Side-chain variants of a minibinder against an Imm40 family immunity protein

The target, an Imm40 family immunity protein from Weeksellaceae, was represented by this sequence: MRNNLTYWELLQENGFPMSNINPGSNEFALPIIETLESLKLLDKEKKAILGGDVLVENNGTLIYIYQLLGDEYIYLNWYCDRLKNETYEIYLKRSLSKARKEIENLLKIENQHNKKVYIVLVTEG

The starting design was a 65-residue minibinder: MKKLSKEEKIEHILSIFRKELKRAGGGPIPDKTVDFFVRLLVEAAGDDMTEEEAREIVEEMIEEN

A model of the two together, with the target as the first chain:
Amino acid sequence: MRNNLTYWELLQENGFPMSNINPGSNEFALPIIETLESLKLLDKEKKAILGGDVLVENNGTLIYIYQLLGDEYIYLNWYCDRLKNETYEIYLKRSLSKARKEIENLLKIENQHNKKVYIVLVTEG
Amino acid sequence: MKKLSKEEKIEHILSIFRKELKRAGGGPIPDKTVDFFVRLLVEAAGDDMTEEEAREIVEEMIEEN
């Protein structure tokens, strides 16, 4: 990963703009490997991860995985809410750890379905 | 794929919807999104929840946010 790269710059350079499928969105979807790399930038920038949404390639664009494979695939989308008495630093670490586990599991999904997976992270700040 | 109990599915759906509310930042939630989460709740709950009950839950969450 290049020195001085910010999370926003990674999204701008490598991301699929979600405005293409959700008009008005400022979000980006990244492939699995790039999403894993982005966790280091989010850690550095102190941006906790509230959760993630899972998409797949379909006919030259992206579609939510549950729209292609069925509603049960909504459960691959994850959440990580801050606990009542949790300091932000503890929450940041826990949310990054949760995200890494969920993203690594998606490699299995990618292999099972022969579909390239993309992820939108929902972040603090 | 994770194996979830009925209760775990409902909790997961509600937590994902709460994330959607946070993403919206107090802005409006599209009717299609509301309809989708209502359908997910009904599917997860089976005979334990009607569409009307699920819609009431979703609408109360919107009001609380």

The site on the target combined hydrophobic surface with negative charge. A helical stretch presented Tyr66, Tyr73, Ile74, Tyr75 and Leu76, the loop after it carried Asn77, Trp78 and Tyr79, and strands contributed Leu50, Gly51, Gly52 and Val122. Among these lay the target's acidic Glu27, Asp53, Asp71, Glu72 and Asp81. The binder met this surface with its N-terminal loop and the first two of its three helices.

All structures and binding outcomes described here were computed predictions, not measurements. Each step made one or two swaps in the baseline, the best binder design up to that point.

The first step put glycine in place of Arg18 and histidine in place of Arg23, both in helix 1. Arg18 had only grazed target Asp81, whereas Arg23 had formed salt bridges with target Glu27 and Asp53. Predicted affinity decreased sharply, and the variant could not be placed on the target with confidence. Histidine is shorter than arginine and mostly neutral, so it probably served the two carboxylates poorly, while glycine may have weakened the helix.

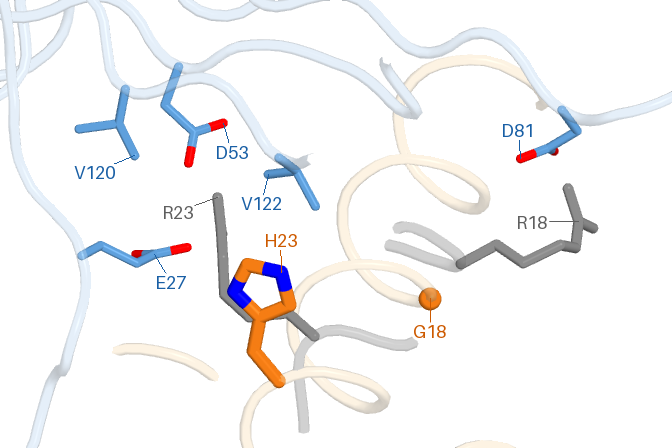
Histidine in place of Arg23 and glycine in place of Arg18, with old side chains in gray, new in orange, and target Glu27, Asp53, Asp81, Val120 and Val122 in blue. Dashes in these pictures mark polar contacts in a single prediction; the discussion ignores those that don't recur across predictions.

The next step paired tryptophan in place of Ile13 with valine in place of Arg39. Ile13, in helix 1, had rested against target Tyr75, and Arg39, in helix 2, had formed a salt bridge with target Asp71. The pair was computed to be strongly unfavorable, and no reliable complex emerged. The bulky indole may have crowded the tyrosine, although its effect could not be separated from that of the valine.

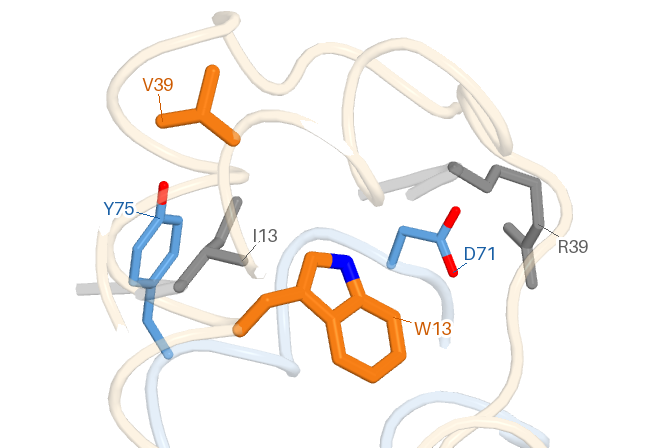
Tryptophan in place of Ile13 and valine in place of Arg39, with target Asp71 and Tyr75.

The third step introduced valine in place of Glu43, in helix 2, and isoleucine in place of Val58, in helix 3. Glu43 had sat close to the like charge of target Asp71, and Val58 had made no consistent contact. Predicted affinity increased, and both swaps entered the baseline. Neither new residue engaged the target steadily, but binder Ile16 gained a contact with target Ile74. Relief of repulsion between the carboxylates was a plausible reason, though Ile58 might also have contributed through the binder's own fold.

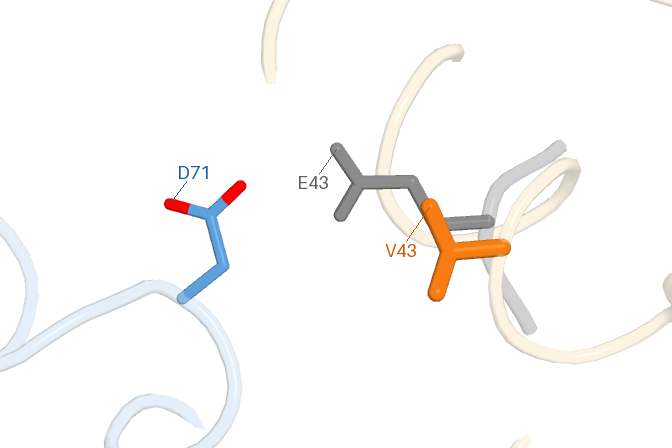
Valine in place of Glu43, with target Asp71.

Phenylalanine in place of Ser15 was then combined with histidine in place of Arg39. The serine, in helix 1, had touched target Tyr79, and the arginine had paired with target Asp71. These swaps were predicted to impair binding severely. Phe15 reached target Tyr79 and Asp81, while His39 made a hydrogen bond to target Asp71. Elsewhere, binder Phe36 lost target Ile74 and binder Ile16 gained target Asn77. A large ring in a small residue's position may have shifted the helices, but neither swap was tested alone.

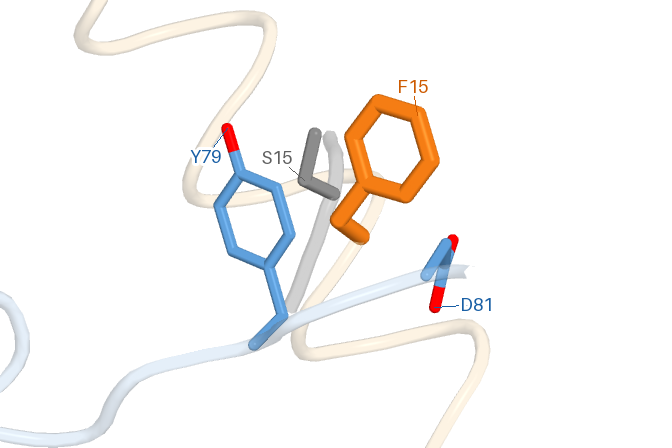
Phenylalanine in place of Ser15, with target Tyr79 and Asp81.

The fifth step made a single swap, leucine in place of Ile13, whose partner had been target Tyr75. The change was computed to be favorable and was carried forward. Leu13 kept the tyrosine contact and also reached target Ile74. Leucine has the same volume as isoleucine but branches farther from the backbone, which probably fitted this hydrophobic patch better. It is also generally more at home in a helix.

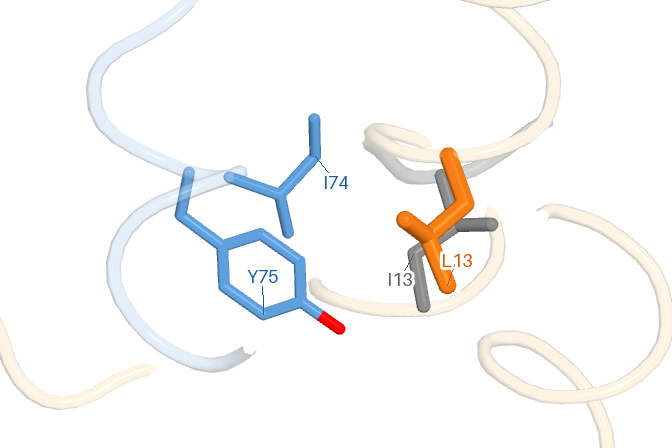
Leucine in place of Ile13, with target Ile74 and Tyr75.

Next came valine in place of Ile16, together with histidine in place of Arg39. Ile16, in helix 1, had lain against target Ile74 and Tyr79, and Arg39 had held its salt bridge to target Asp71. There was a large decrease in predicted affinity. Val16 merely brushed target Asn77 and Tyr79, and His39 again hydrogen-bonded to target Asp71. One carbon shorter, valine seemed to leave its space underfilled, although the histidine may have shared responsibility.

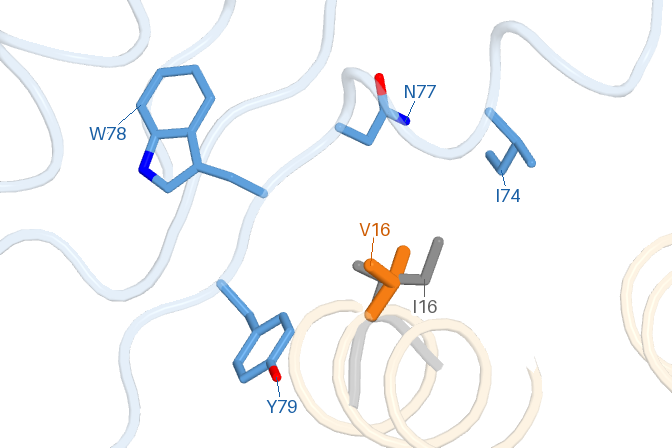
Valine in place of Ile16, with target Ile74, Asn77, Trp78 and Tyr79.

The seventh step put phenylalanine in place of Lys9, a helix 1 residue that had leaned on target Tyr75. This swap alone was predicted to impair binding greatly, and it left no dependable bound arrangement to inspect. Lysine can lay its flexible carbon chain along an aromatic ring while keeping its charge in water. A rigid, neutral ring may have fitted less well, and it also removed a positive charge from a binder facing an acidic site.

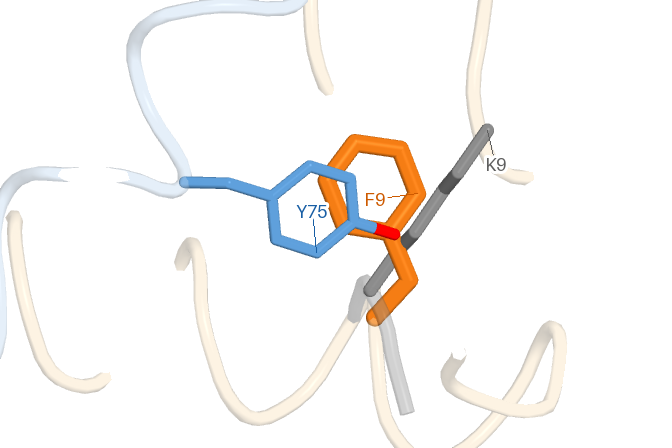
Phenylalanine in place of Lys9, with target Tyr75.

Isoleucine in place of Lys9 followed, along with aspartate in place of Glu20 in the same helix. Lys9 had contacted target Tyr75, and Glu20 had stood near the like charge of target Asp53. The combination was computed to be highly unfavorable, with the binder's position unresolved. Aspartate shortened the side chain without removing its negative charge, and isoleucine lacked the reach and charge of lysine. Either swap could have caused the loss.

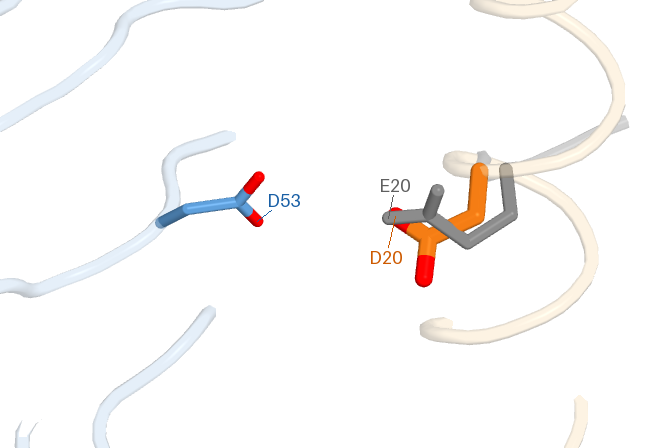
Aspartate in place of Glu20, with target Asp53.

The ninth step set leucine in place of Met1 and asparagine in place of His12. Met1, in the N-terminal loop, had touched target Glu72, Tyr73 and Leu76. His12, in helix 1, had nestled against target Tyr75 and Tyr79 and hydrogen-bonded to the backbone of target Tyr75 and Asn77. Predicted affinity decreased steeply. Leu1 kept the methionine's partners, but Asn12 touched the tyrosines without making the backbone bonds, and binder Ile16 lost target Ile74 and Tyr79. These changes pointed to position 12 as the likelier cause.

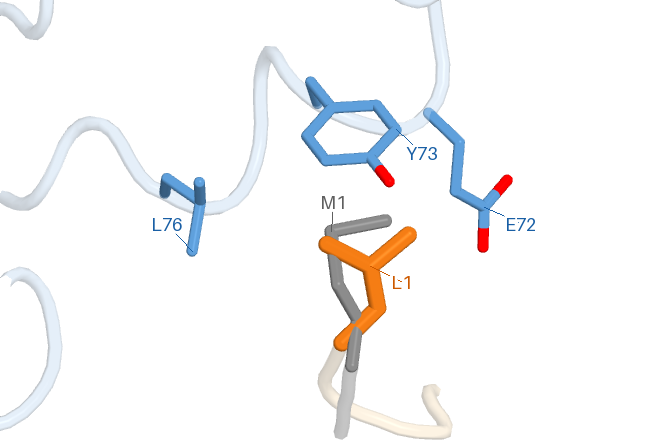
Leucine in place of Met1, with target Glu72, Tyr73 and Leu76.

The tenth step introduced tryptophan in place of Ala44, a helix 2 residue that had made only glancing contact with target Tyr75. It was computed to be very unfavorable, and no confident complex was obtained. The alanine's light contact did not necessarily mean there was room to fill. An indole there may have collided with the target or with the binder's own side chains around the tyrosine.

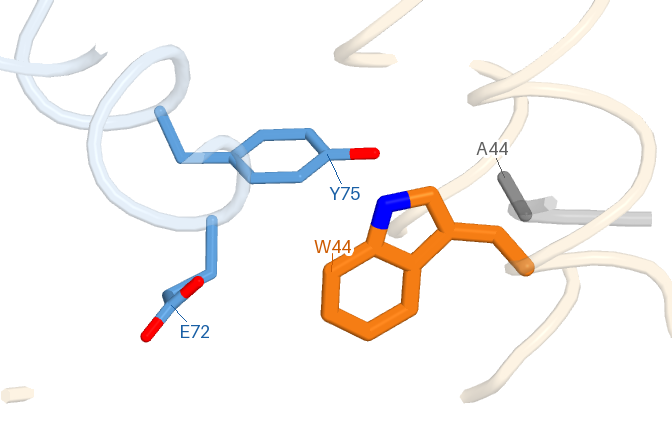
Tryptophan in place of Ala44, with target Glu72 and Tyr75.

Two aromatic residues were then introduced together: phenylalanine in place of Leu4, in the N-terminal loop, and tyrosine in place of Lys9. Both original residues had rested on target Tyr75. The swaps were predicted to impair binding substantially, and the docking became uncertain. Crowding around the target's ring was a possible explanation. Every replacement of Lys9 had now accompanied a large predicted loss, although only phenylalanine had been examined alone.

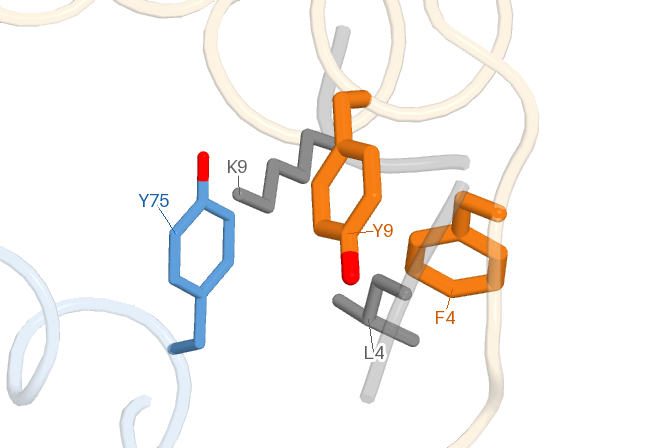
Tyrosine in place of Lys9 and phenylalanine in place of Leu4, with target Tyr75.

The twelfth step combined phenylalanine in place of Ser15 with tyrosine in place of Lys19. Ser15 had touched target Tyr79, while Lys19, also in helix 1, had lain across target Gly51 and Val122 and formed a salt bridge with target Asp53. Predicted affinity decreased markedly. Phe15 again met target Tyr79 and Asp81, but Tyr19 retained only target Val122. Binder Ile16 also lost target Tyr79, and binder Arg18 lost a salt bridge with target Asp81. The missing charge pairs probably mattered, perhaps alongside the bulk at position 15.

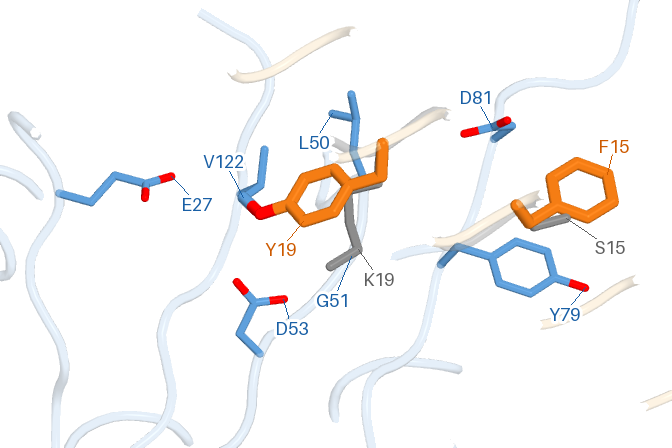
Tyrosine in place of Lys19 and phenylalanine in place of Ser15, with target residues including Gly51, Asp53, Tyr79, Asp81 and Val122.

The following step put tryptophan in place of both Met1 and Leu40. Met1 had contacted target Glu72, Tyr73 and Leu76, and Leu40, in helix 2, had sat against target Asp71 and Ile74. The result was computed to be strongly unfavorable, with no well-defined placement on the target. A helix would be expected to accommodate extra bulk less readily than a chain end, which made Trp40 the more suspect, but the effects were not separated.

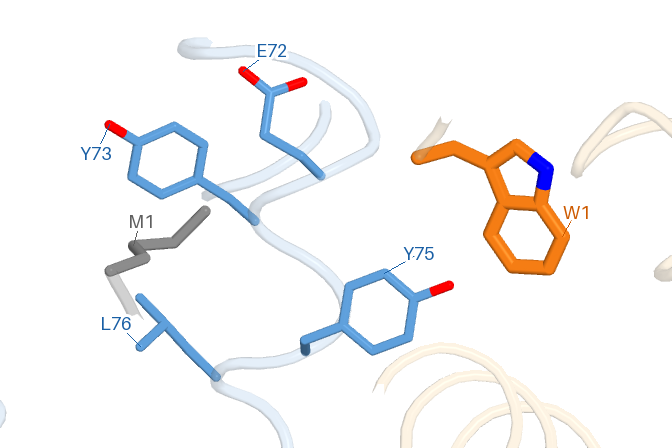
Tryptophan in place of Met1, with the variant laid onto the earlier design's pose beside target Glu72, Tyr73, Tyr75 and Leu76.

The fourteenth step paired leucine in place of Met1 with tyrosine in place of Phe37. Met1 had lain against target Glu72, Tyr73 and Leu76, whereas Phe37, in helix 2, had lacked any steady target partner. The pair was predicted to improve binding, and both swaps joined the baseline. Leu1 touched the same residues as methionine, and Tyr37 only skimmed target Ile74. These contacts did not explain the gain or show which swap produced it.

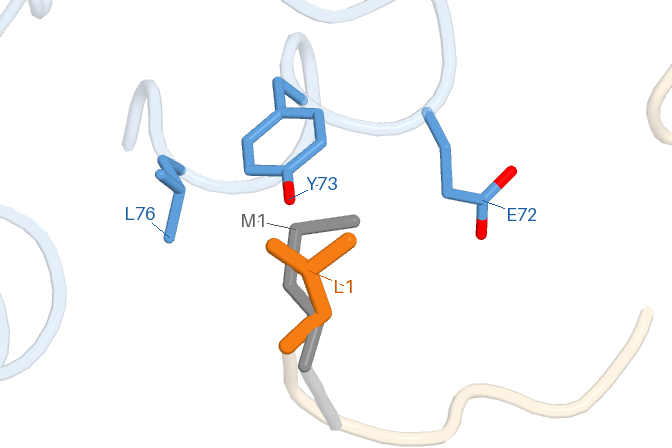
Leucine in place of Met1, with target Glu72, Tyr73 and Leu76.

The next step put glutamate in place of both Ile16 and Asp31. Ile16 had fitted against target Ile74, Asn77 and Tyr79, while Asp31, in helix 2, had made no lasting contact. Predicted affinity decreased greatly. Glu16 still touched target Ile74 and hydrogen-bonded to target Asn77, but it brought a negative charge close to target Asp53. Binder His12 lost its backbone bond to target Tyr75, and binder Lys19 lost target Val122. Since Glu31 made no steady contact either, repulsion and the cost of burying a carboxylate at position 16 were the likelier reasons.

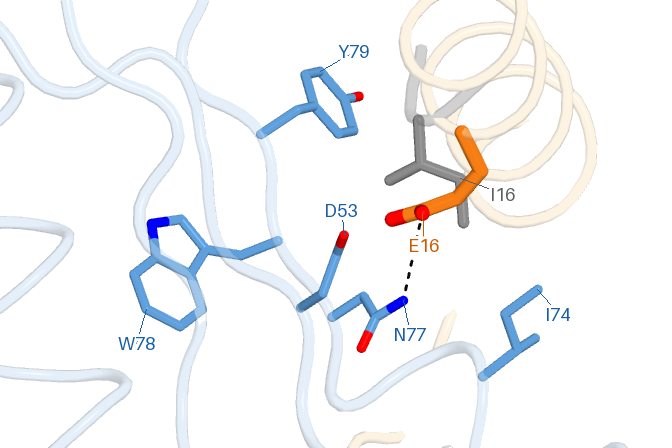
Glutamate in place of Ile16, with target Asp53, Ile74, Asn77, Trp78 and Tyr79.

The sixteenth step altered helix 2, with aspartate in place of Phe36 and lysine in place of Arg39. Phe36 had leaned on target Tyr66, and Arg39 had paired with target Asp71. Predicted affinity was essentially unchanged, and the baseline stood. Asp36 stayed against target Tyr66 and hydrogen-bonded to it and to target Gln67, while Lys39 found no steady partner. Binder Leu40 gained target Tyr66, and binder His12 lost its backbone bond to target Tyr75. Either the new polar contacts offset the losses, or the ring and salt bridge had contributed little.

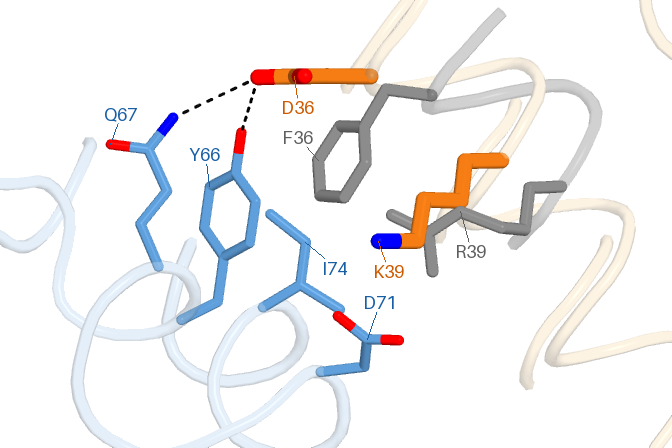
Aspartate in place of Phe36 and lysine in place of Arg39, with target Tyr66, Gln67, Asp71 and Ile74.

Isoleucine in place of His12 was then examined alone. The histidine had contacted target Tyr75 and Tyr79 and bonded to the backbone of target Tyr75 and Asn77. The swap was predicted to impair binding severely. Ile12 kept both tyrosine contacts, but its side chain could make no hydrogen bonds. Binder Ile16 lost target Ile74 and Tyr79, and binder Lys19 lost a bond to the backbone of target Gly52. Together with the asparagine variant, this suggested that histidine's particular bonding geometry helped to seat helix 1.

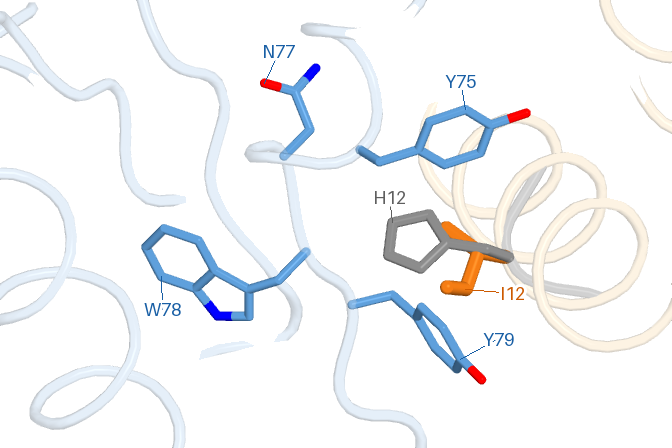
Isoleucine in place of His12, with target Tyr75, Asn77, Trp78 and Tyr79.

The eighteenth step brought methionine in place of Ile16 and lysine in place of Glu64. Ile16 had touched target Ile74, Asn77 and Tyr79, and Glu64, in helix 3, had no regular partner on the target. The pair was computed to be highly unfavorable. Met16 kept target Ile74 and Asn77 but not target Tyr79, and Lys64 remained unengaged. Target Ile74 gained binder Phe36 but lost binder Leu13, and binder His12 lost its bond to target Tyr75. The longer, unbranched methionine probably disturbed its neighbors, though an effect of the charge reversal could not be excluded.

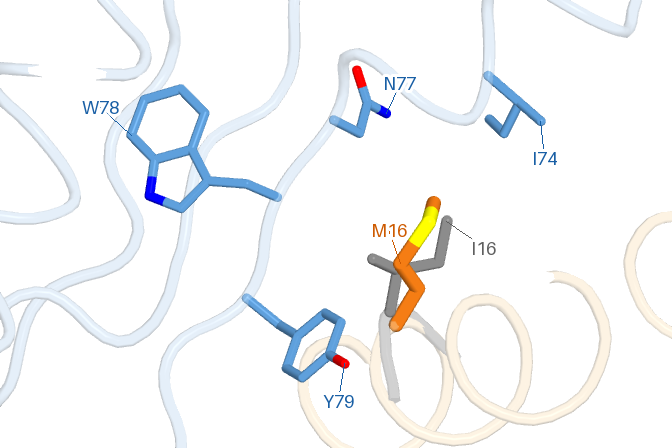
Methionine in place of Ile16, with target Ile74, Asn77, Trp78 and Tyr79.

The nineteenth step put phenylalanine in place of Lys19. On the target, the lysine had contacted Gly51 and Val122, hydrogen-bonded to the backbone of Gly52 and Trp78, and formed a salt bridge with Asp53. Predicted affinity decreased sharply. Phe19 covered target Leu50, Gly51 and Val122 but made none of the polar interactions, and binder Ile16 lost target Tyr79. As with tyrosine at this position, a ring apparently could not stand in for an ammonium group held among backbone oxygens and a carboxylate.

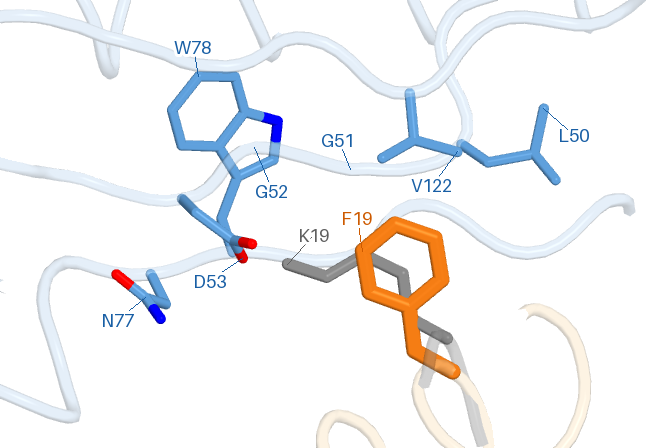
Phenylalanine in place of Lys19, with target residues including Leu50, Gly51, Gly52, Asp53, Trp78 and Val122.

The best design overall was the baseline set at the fourteenth step. It differed from the start by Leu1, Leu13, Tyr37, Val43 and Ile58, its interface was modelled with confidence, and its predicted affinity was far higher.

Its sequence was: LKKLSKEEKIEHLLSIFRKELKRAGGGPIPDKTVDFYVRLLVVAAGDDMTEEEAREIIEEMIEEN

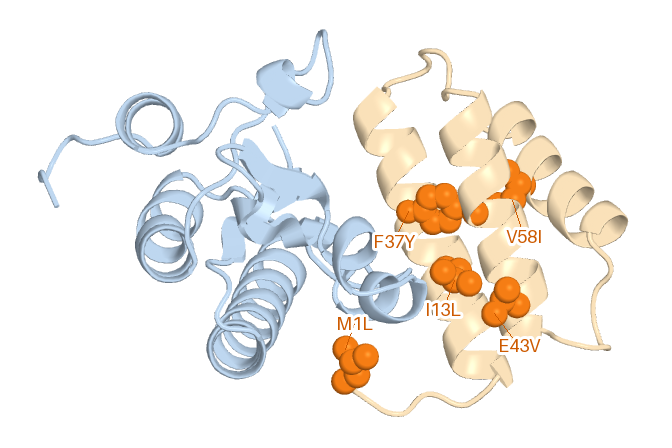
The whole final complex, with the target in pale blue, the binder in pale orange and the side chains that differ from the start as orange spheres.

Against this target, the predictions favored an interface carried by helix 1. The clearest preferences came from single swaps: lysine at position 9 against target Tyr75, histidine at 12 for bonds to the target backbone, leucine at 13 across target Ile74 and Tyr75, and lysine at 19 for target Asp53 and the nearby backbone. Paired swaps supported, less directly, isoleucine at 16, a small residue at 15, and arginine at 23 to meet target Glu27 and Asp53. In helix 2, the favored design kept leucine at 40 and a neutral residue at 43, while positions 36 and 39 tolerated one joint change of chemistry.

The predictions argued against adding aromatic bulk around target Tyr75, placing further negative charge near target Asp53 or Asp71, and trading the polar bonds of binder His12 and Lys19 for hydrophobic contact. They favored aliphatic side chains of well-matched shape on the target's hydrophobic patch, with positive charges reaching its carboxylates.